# Mutational analysis of a minibinder against a CHAD domain-containing protein

The starting design is a 72-residue, three-helix minibinder that lies across a helical surface of a CHAD domain-containing protein from Desulfosarcina ovata subsp. sediminis.

Target sequence: MATDEITETRQRLRQLSSLSKQSWIDKKLRADLHEMRFRKAIKLALLMLQRRLESGVDGPFDPVISRKLDAISVLLND

Starting design: MRELSAEQMREIIDELIDLIRAIMPDGDREEVREFQDAFLAYIDAREDGEDTSRAADDLERALERLLRERRR

Predicted starting complex, target first:
């Protein structure tokens, strides 16, 4: 379900944020974790937008919007 | 892990802001602006070789505000 994926992504983002603030993490690993936080935040925004598009209506919507969401999703998964 | 280029990130934020405005009909423009500002600050910090921690924190905070449901 989309709600489950949003909840999981929010939890993962919280875990990454907490980990990135540990004092024992070296500079390179910390930068990598911040990039992962950045990517997860974008994914969460996309999931929220997809939920809103699906909310309350099961009809056609602007295919340009759907294609743009897919394009960003592809960039994040690559 | 491959990093997104600054060019890719700028393309993403331009598209993402357009999508947010198209899909979210209410007037939560402050949260959208805060999200965009934090996104751009992250890009700038990374390009300048500066610490991205504050920008990442700001981005997550703005996103949590965007995720908050409006009922009134």
């Amino acid at each position: 379900m989309a709600t489950d994926e949003i909840t999981e992504t929010r939890q993962r983002l919280r875990q990454l944020s907490s980990l990135s603030k540990q004092s024992w993490i070296d500079k390179k690993l910390r930068a990598d974790l911040h990039e992962m936080r950045f990517r997860k935040a974008i994914k969460l925004a996309l999931l929220m937008l997809q939920r809103r598009l699906e909310s309350g209506v099961d009809g056609p919507f602007d295919p340009v919007i759907s294609r743009k969401l897919d394009a960003i999703s592809v960039l994040l998964n690559d | 892990m491959r990093e997104l280029s600054a060019e890719q990130m700028r393309e993403i934020i331009d598209e993402l802001i357009d999508l947010i405005r198209a899909i979210m009909p209410d007037g939560d423009r402050e949260e959208v602006r805060e999200f965009q500002d934090a996104f751009l600050a992250y890009i700038d910090a990374r390009e300048d070789g500066e610490d991205t921690s504050r920008a990442a924190d700001d981005l997550e905070r703005a996103l949590e505000r965007l995720l908050r449901e409006r009922r009134r």

Binder helix 1 covers a hydrophobic patch that includes target Ile42, Leu49, Ile65 and Ile72. Helix 2 sets aromatic rings against target His34 and Phe38, while helix 3 combines leucine packing with salt bridges to target Arg10, Lys21 and Arg37. However plausible, all structures and binding effects reported here are computed, not measured. Each design is made from and compared with the reference, the best design so far.

## 1. L19F, Y42V and L63R

Binder Leu19 rests on target Ile65, Lys68 and Leu69, and binder Leu63 on target Ala41, Leu44 and Ala45. Binder Tyr42 meets target His34, Glu35 and Phe38. When these mutations enter the binder, predicted affinity falls sharply. No reliable bound structure emerges, although placing a charged arginine on a nonpolar patch is one plausible cause.

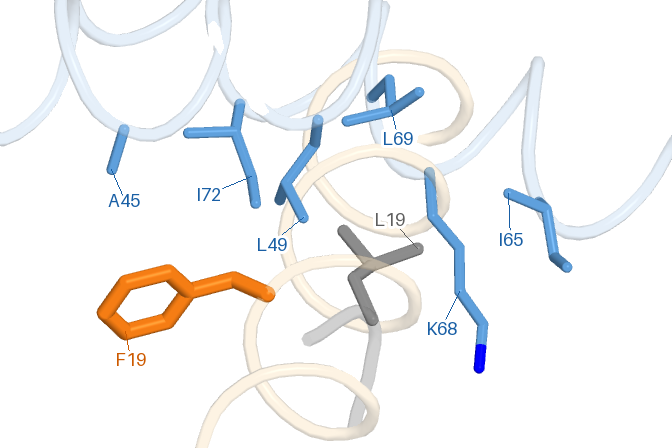
L19F laid onto the earlier pose, with the old side chain gray, the new one orange and target residues including Ile65, Lys68 and Leu69 blue. These views use one predicted model apiece and draw its polar contacts as dashes; only those that persist from model to model count as bonds in the text.

## 2. T52L and S53Q

Binder Thr52, in a loop, grazes target His34, which neighboring Ser53 also contacts. The variant's predicted affinity probably stays level with the reference. Both new side chains meet target His34, and binder Gln53 hydrogen-bonds to target Ser20, but losses elsewhere may offset these gains.

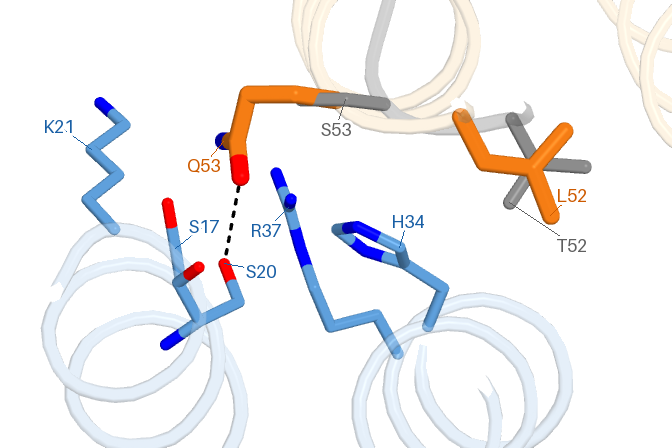
T52L and S53Q with target Ser20, Lys21 and His34.

## 3. L16V and E64Y

Binder Leu16 in helix 1 contacts target Ile72, and binder Glu64 in helix 3 pairs with target Arg10. This design is predicted to bind more weakly than the reference. The shorter valine hardly reaches the target, and the tyrosine lies against Arg10 without a salt bridge. Either loss could matter.

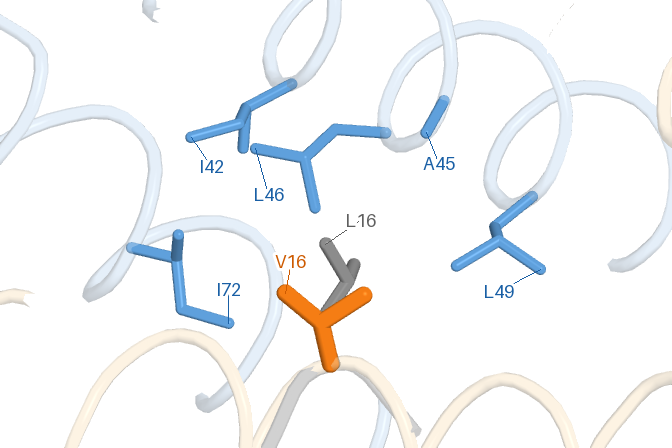
L16V with target Leu46, Leu49 and Ile72.

## 4. E3S, L16K and L19M

Binder Glu3 sits near the like charges of target Asp32 and Glu35, while binder Leu16 and Leu19 cover target Ile72 and Ile65, respectively. Predicted affinity is severely compromised. The binder cannot be placed with confidence; burying lysine among hydrophobic residues may outweigh any relief of repulsion.

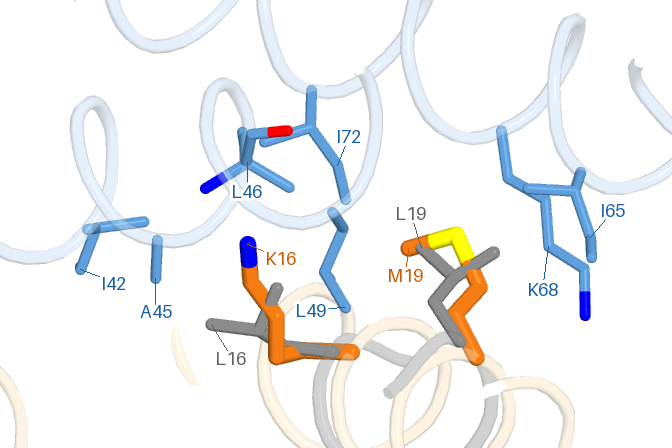
L16K and L19M with target Leu46, Ile65 and Ile72.

## 5. L4Y and L16F

Binder Leu4, in the N-terminal loop, touches target Arg39, and binder Leu16 touches target Ile72. With both mutations in place, predicted affinity drops steeply. The tyrosine hydrogen-bonds to the backbone of target Leu75 and Leu76, and the phenylalanine spreads onto target Ile42, Ala45, Leu46 and Leu49. These added contacts do not explain the decline, though crowding might.

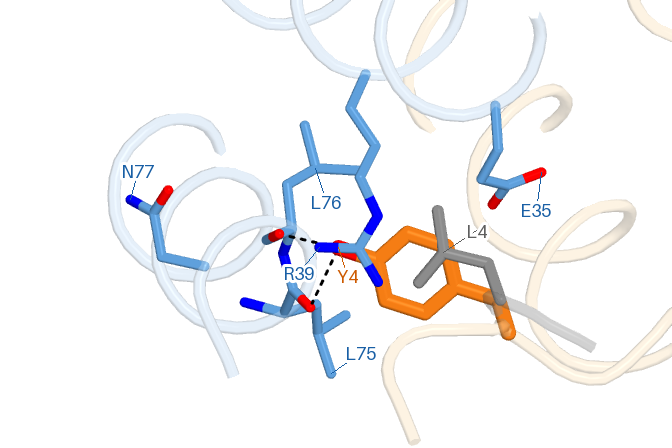
L4Y with target Arg39, Leu75 and Leu76.

## 6. L4V and L63F

Binder Leu4 leans on target Arg39, and binder Leu63 fits against target Ala41, Leu44 and Ala45. The variant's computed affinity probably sinks far below the reference. No dependable pose is found. A rigid ring may not fit where helix 3 approaches the alanines, but the valine could also contribute.

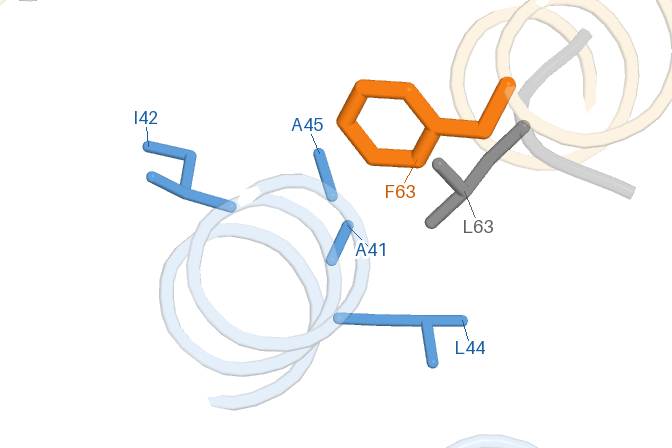
L63F with target Ala41, Leu44 and Ala45.

## 7. D57G, L66F and L67M

In binder helix 3, Asp57 pairs with target Lys21 and Arg37. Binder Leu66 has no stable target contact, and binder Leu67 covers target Leu44 and Met48. This design is expected to bind more weakly than the reference. Glycine forfeits the salt bridges, phenylalanine finds no partner, and methionine keeps only Met48. Lost contacts and a more flexible helix are both possible causes.

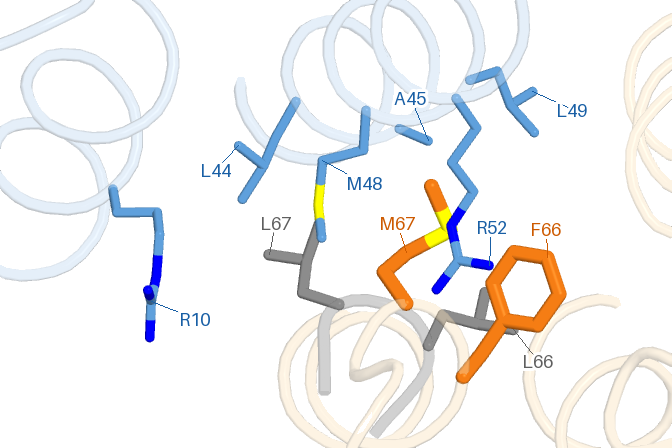
L66F and L67M with target Leu44, Met48 and Arg52.

## 8. E3V, L19F and F39A

Binder Glu3 lies near target Asp32 and Glu35, binder Leu19 on target Ile65, Lys68 and Leu69, and binder Phe39 on target Phe38 and Ile42. Predicted affinity is essentially unaltered. Removing charge repulsion may balance the packing that alanine gives up. Binder Phe19 keeps the leucine's partners, suggesting that L19F was not the main problem in design 1.

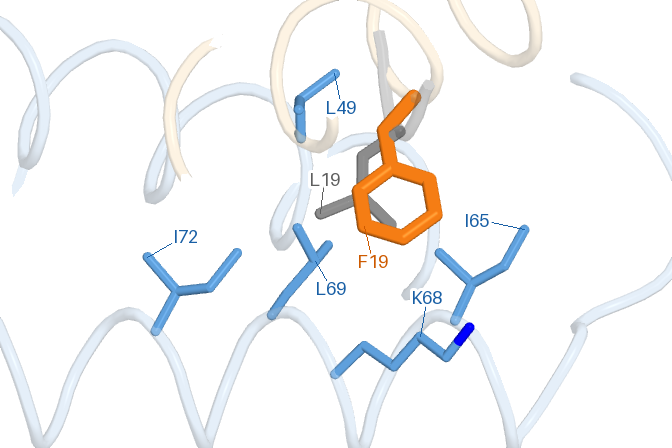
L19F with target Ile65, Lys68 and Leu69.

## 9. I20V and D57W

Binder Ile20 touches target Leu49, and binder Asp57 bridges target Lys21 and Arg37. When both are replaced, modelled affinity falls markedly. The valine still reaches Leu49, whereas the tryptophan only brushes Arg37. As in design 7, this basic site loses its acidic partner, a likely cost.

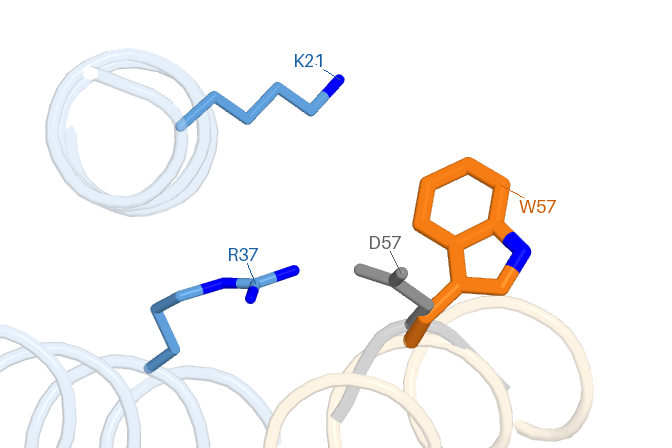
D57W with target Lys21 and Arg37.

## 10. Y42L and E64N

Binder Tyr42 lies against target His34 and Phe38 and hydrogen-bonds to His34 and Glu35; binder Glu64 pairs with target Arg10. The variant's predicted affinity probably lands far below the reference. Leucine retains only Phe38, and asparagine replaces the salt bridge with a hydrogen bond. Losing the ring, the charge or both may be responsible.

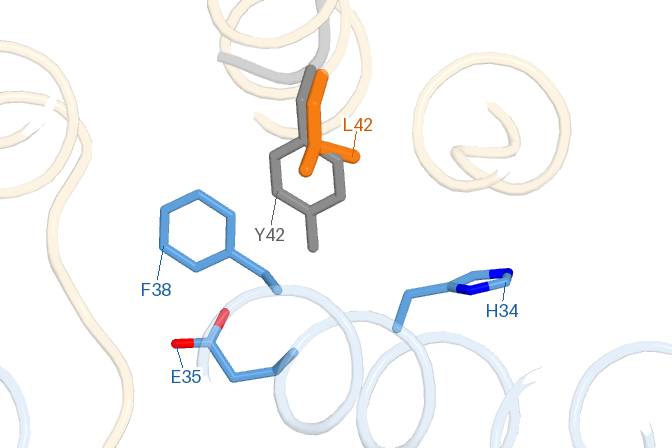
Y42L with target His34, Glu35 and Phe38.

## 11. Y42F and T52A

Binder Tyr42 makes both polar and ring contacts around target His34, which binder Thr52 scarcely reaches. This design is predicted to bind more strongly and becomes the reference. Phenylalanine keeps the packing against target His34 and Phe38, so the hydroxyl appears dispensable. Binder Ala52 now rests on His34, and binder Asp51 hydrogen-bonds to it, suggesting a closer fit that cannot be credited to either mutation alone.

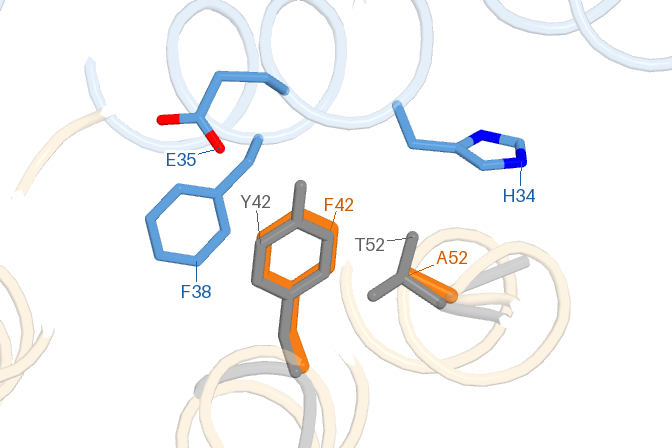
Y42F and T52A with target His34, Glu35 and Phe38.

## 12. F39M, F42L and D51E

Binder Phe39 and Phe42 both meet target Phe38, and binder Asp51 hydrogen-bonds to target His34. Predicted affinity is heavily compromised. Methionine preserves the contacts of position 39, but leucine merely skims His34 and glutamate loses the hydrogen bond. Together with designs 1 and 10, this suggests that binder position 42 needs an aromatic ring.

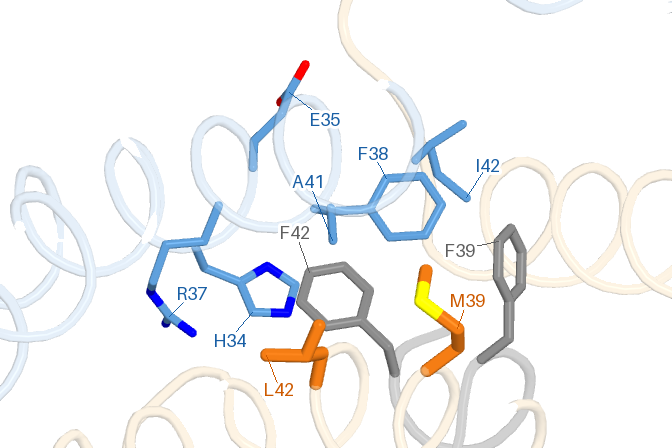
F39M and F42L with target His34, Phe38 and Ile42.

## 13. M1S, A22R and A56I

Binder Met1 contacts target Glu35 and Met36, binder Ala22 grazes target Ile65, and binder Ala56 touches target Arg37. With these mutations, predicted affinity rises, and all three carry forward. The serine disengages, but the arginine pairs with target Asp62 and lies along Ile65. The isoleucine spans target His34, Arg37 and Phe38, plausibly filling space that alanine left open.

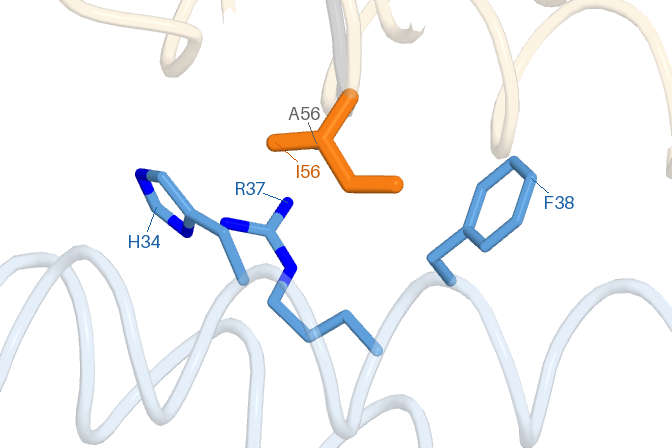
A56I with target His34, Arg37 and Phe38.

## 14. Q8Y and L19W

Binder Gln8 lightly touches target Leu75 and Asp78, while binder Leu19 sits among target Ile65, Lys68 and Leu69. The variant's modelled affinity probably sinks far below the reference. Tyrosine rests on Leu75, but tryptophan shifts to target Leu49 and Ile65, and binder Asp18 loses its salt bridge to Lys68. The bulky indole may displace helix 1.

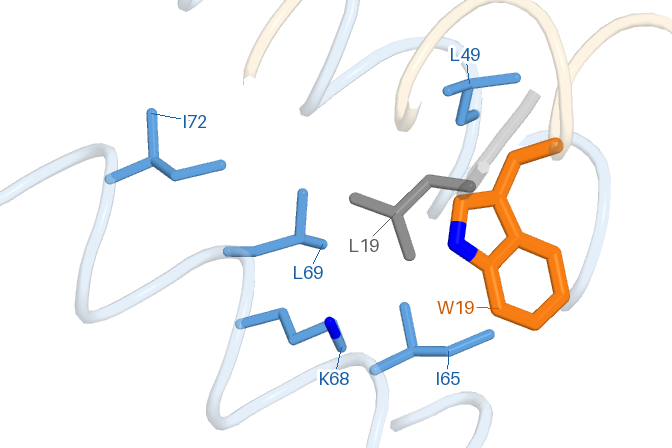
L19W with target Leu49, Ile65 and Lys68.

## 15. E15L, I23M and R46M

Binder Glu15 and Arg46 pair with target Lys68 and Glu35, respectively, and binder Ile23 covers target Leu49, Leu53 and Ile65. This design is predicted to bind about as strongly as the reference, which is retained. Binder Leu15 touches target Ile72, binder Met23 keeps the isoleucine's partners, and binder Met46 reaches target Ala31. Nonpolar packing may compensate for the missing salt bridges.

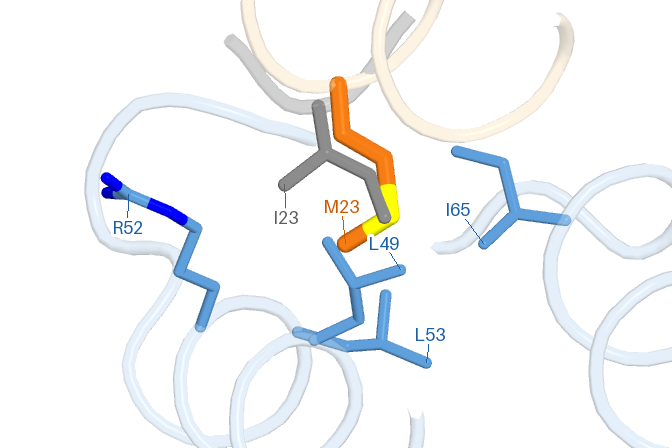
I23M with target Leu49, Leu53 and Ile65.

## 16. L19I and R22F

Binder Leu19 and Arg22 both contact target Ile65, and the arginine also pairs with target Asp62. Predicted affinity is effectively unaltered. Isoleucine keeps target Lys68 and Leu69, while phenylalanine lies against Asp62 and Ile65, perhaps substituting packing for charge pairing.

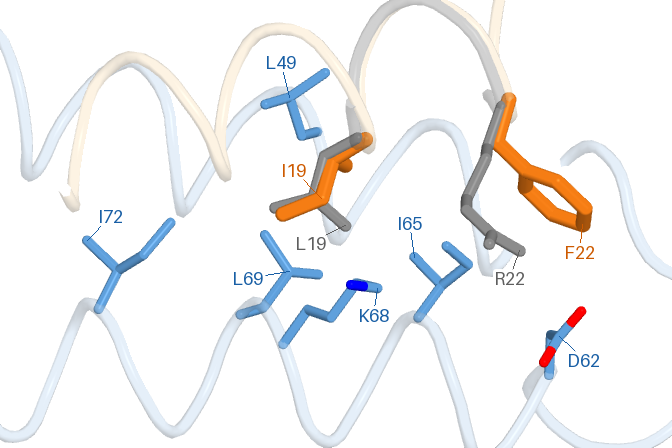
L19I and R22F with target Asp62, Ile65, Lys68 and Leu69.

## 17. E15L and E60I

Binder Glu15 pairs with target Lys68 and touches target Ile72; binder Glu60 engages target Leu13, Ser17 and Arg37. When both glutamates are replaced, predicted affinity rises, giving a new reference. Leucine covers target Lys68, Ala71 and Ile72, and isoleucine lies against Arg37. Lysine and arginine have long nonpolar stems, so hydrophobic partners may suit them while avoiding the cost of desolvating a carboxylate. The two contributions cannot be separated.

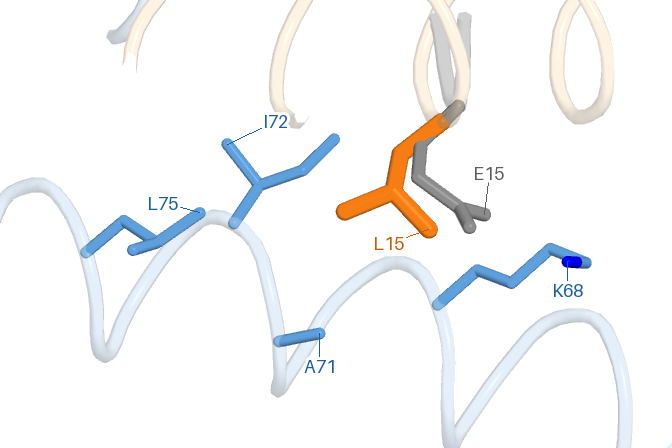
E15L with target Lys68, Ala71 and Ile72.

## 18. E3P, I23R and R70V

Binder Glu3 abuts target Glu35, binder Ile23 covers target Leu49, Leu53 and Ile65, and binder Arg70 has no lasting target contact. The variant's predicted affinity probably falls far below the reference. Proline makes little contact, and valine gains a backbone hydrogen bond to target Arg52. Binder Arg23 pairs with target Asp58 but leaves both leucines, likely a poor exchange.

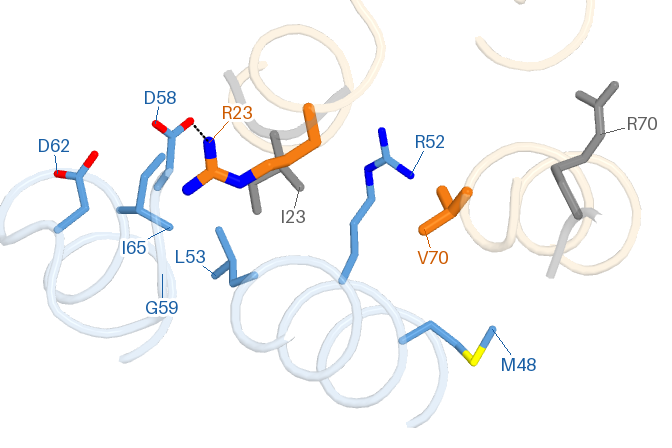
I23R and R70V with target Arg52, Leu53 and Asp58.

## 19. M9F and R46M

Binder Met9 rests on target Phe38, and binder Arg46 pairs with target Glu35. This design is expected to bind more weakly than the reference. Phenylalanine adds contact with Glu35, while methionine trades the salt bridge for target Ala31. Design 15 carried R46M without a net loss, so either the new ring fits poorly or other mutations masked the cost there.

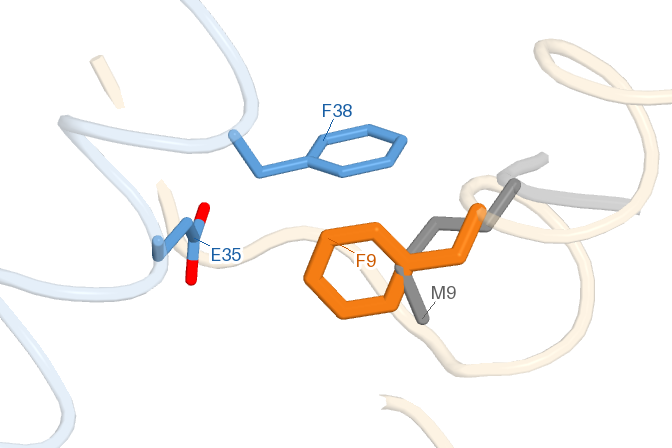
M9F with target Glu35 and Phe38.

## The final design and what the target favors

Design 17 is the best overall, with predicted binding far stronger than at the start and a confidently modelled interface. It carries M1S, E15L, A22R, Y42F, T52A, A56I and E60I.

Final sequence: SRELSAEQMREIIDLLIDLIRRIMPDGDREEVREFQDAFLAFIDAREDGEDASRAIDDLIRALERLLRERRR

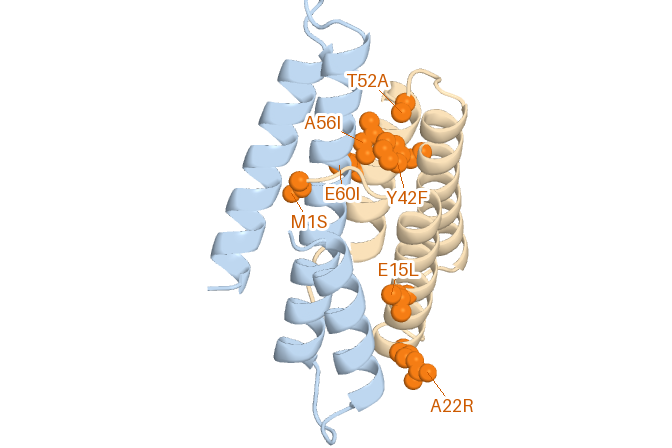
The final complex, with the target pale blue, the binder pale orange and side chains that differ from the start as orange spheres.

The predictions favor a broad hydrophobic face with closely fitted side chains, although grouped mutations make each positional preference an inference. On binder helix 1, they favor leucine at 15 and 16 and moderately sized nonpolar residues at 19 and 23. Around target His34, Arg37 and Phe38, they favor phenylalanine at binder position 42 and isoleucine at 56 and 60. On helix 3, they favor keeping leucine at 63 and 67, with acids at 57 and 64 facing target Arg37 and Arg10.

The predictions disfavor positive charge at binder positions 16, 23 and 63, an aliphatic residue at 42, and loss of those flanking acids. Extra bulk also calls for caution: designs with phenylalanine at 16 or 63, or tryptophan at 19, are all predicted to bind far more weakly.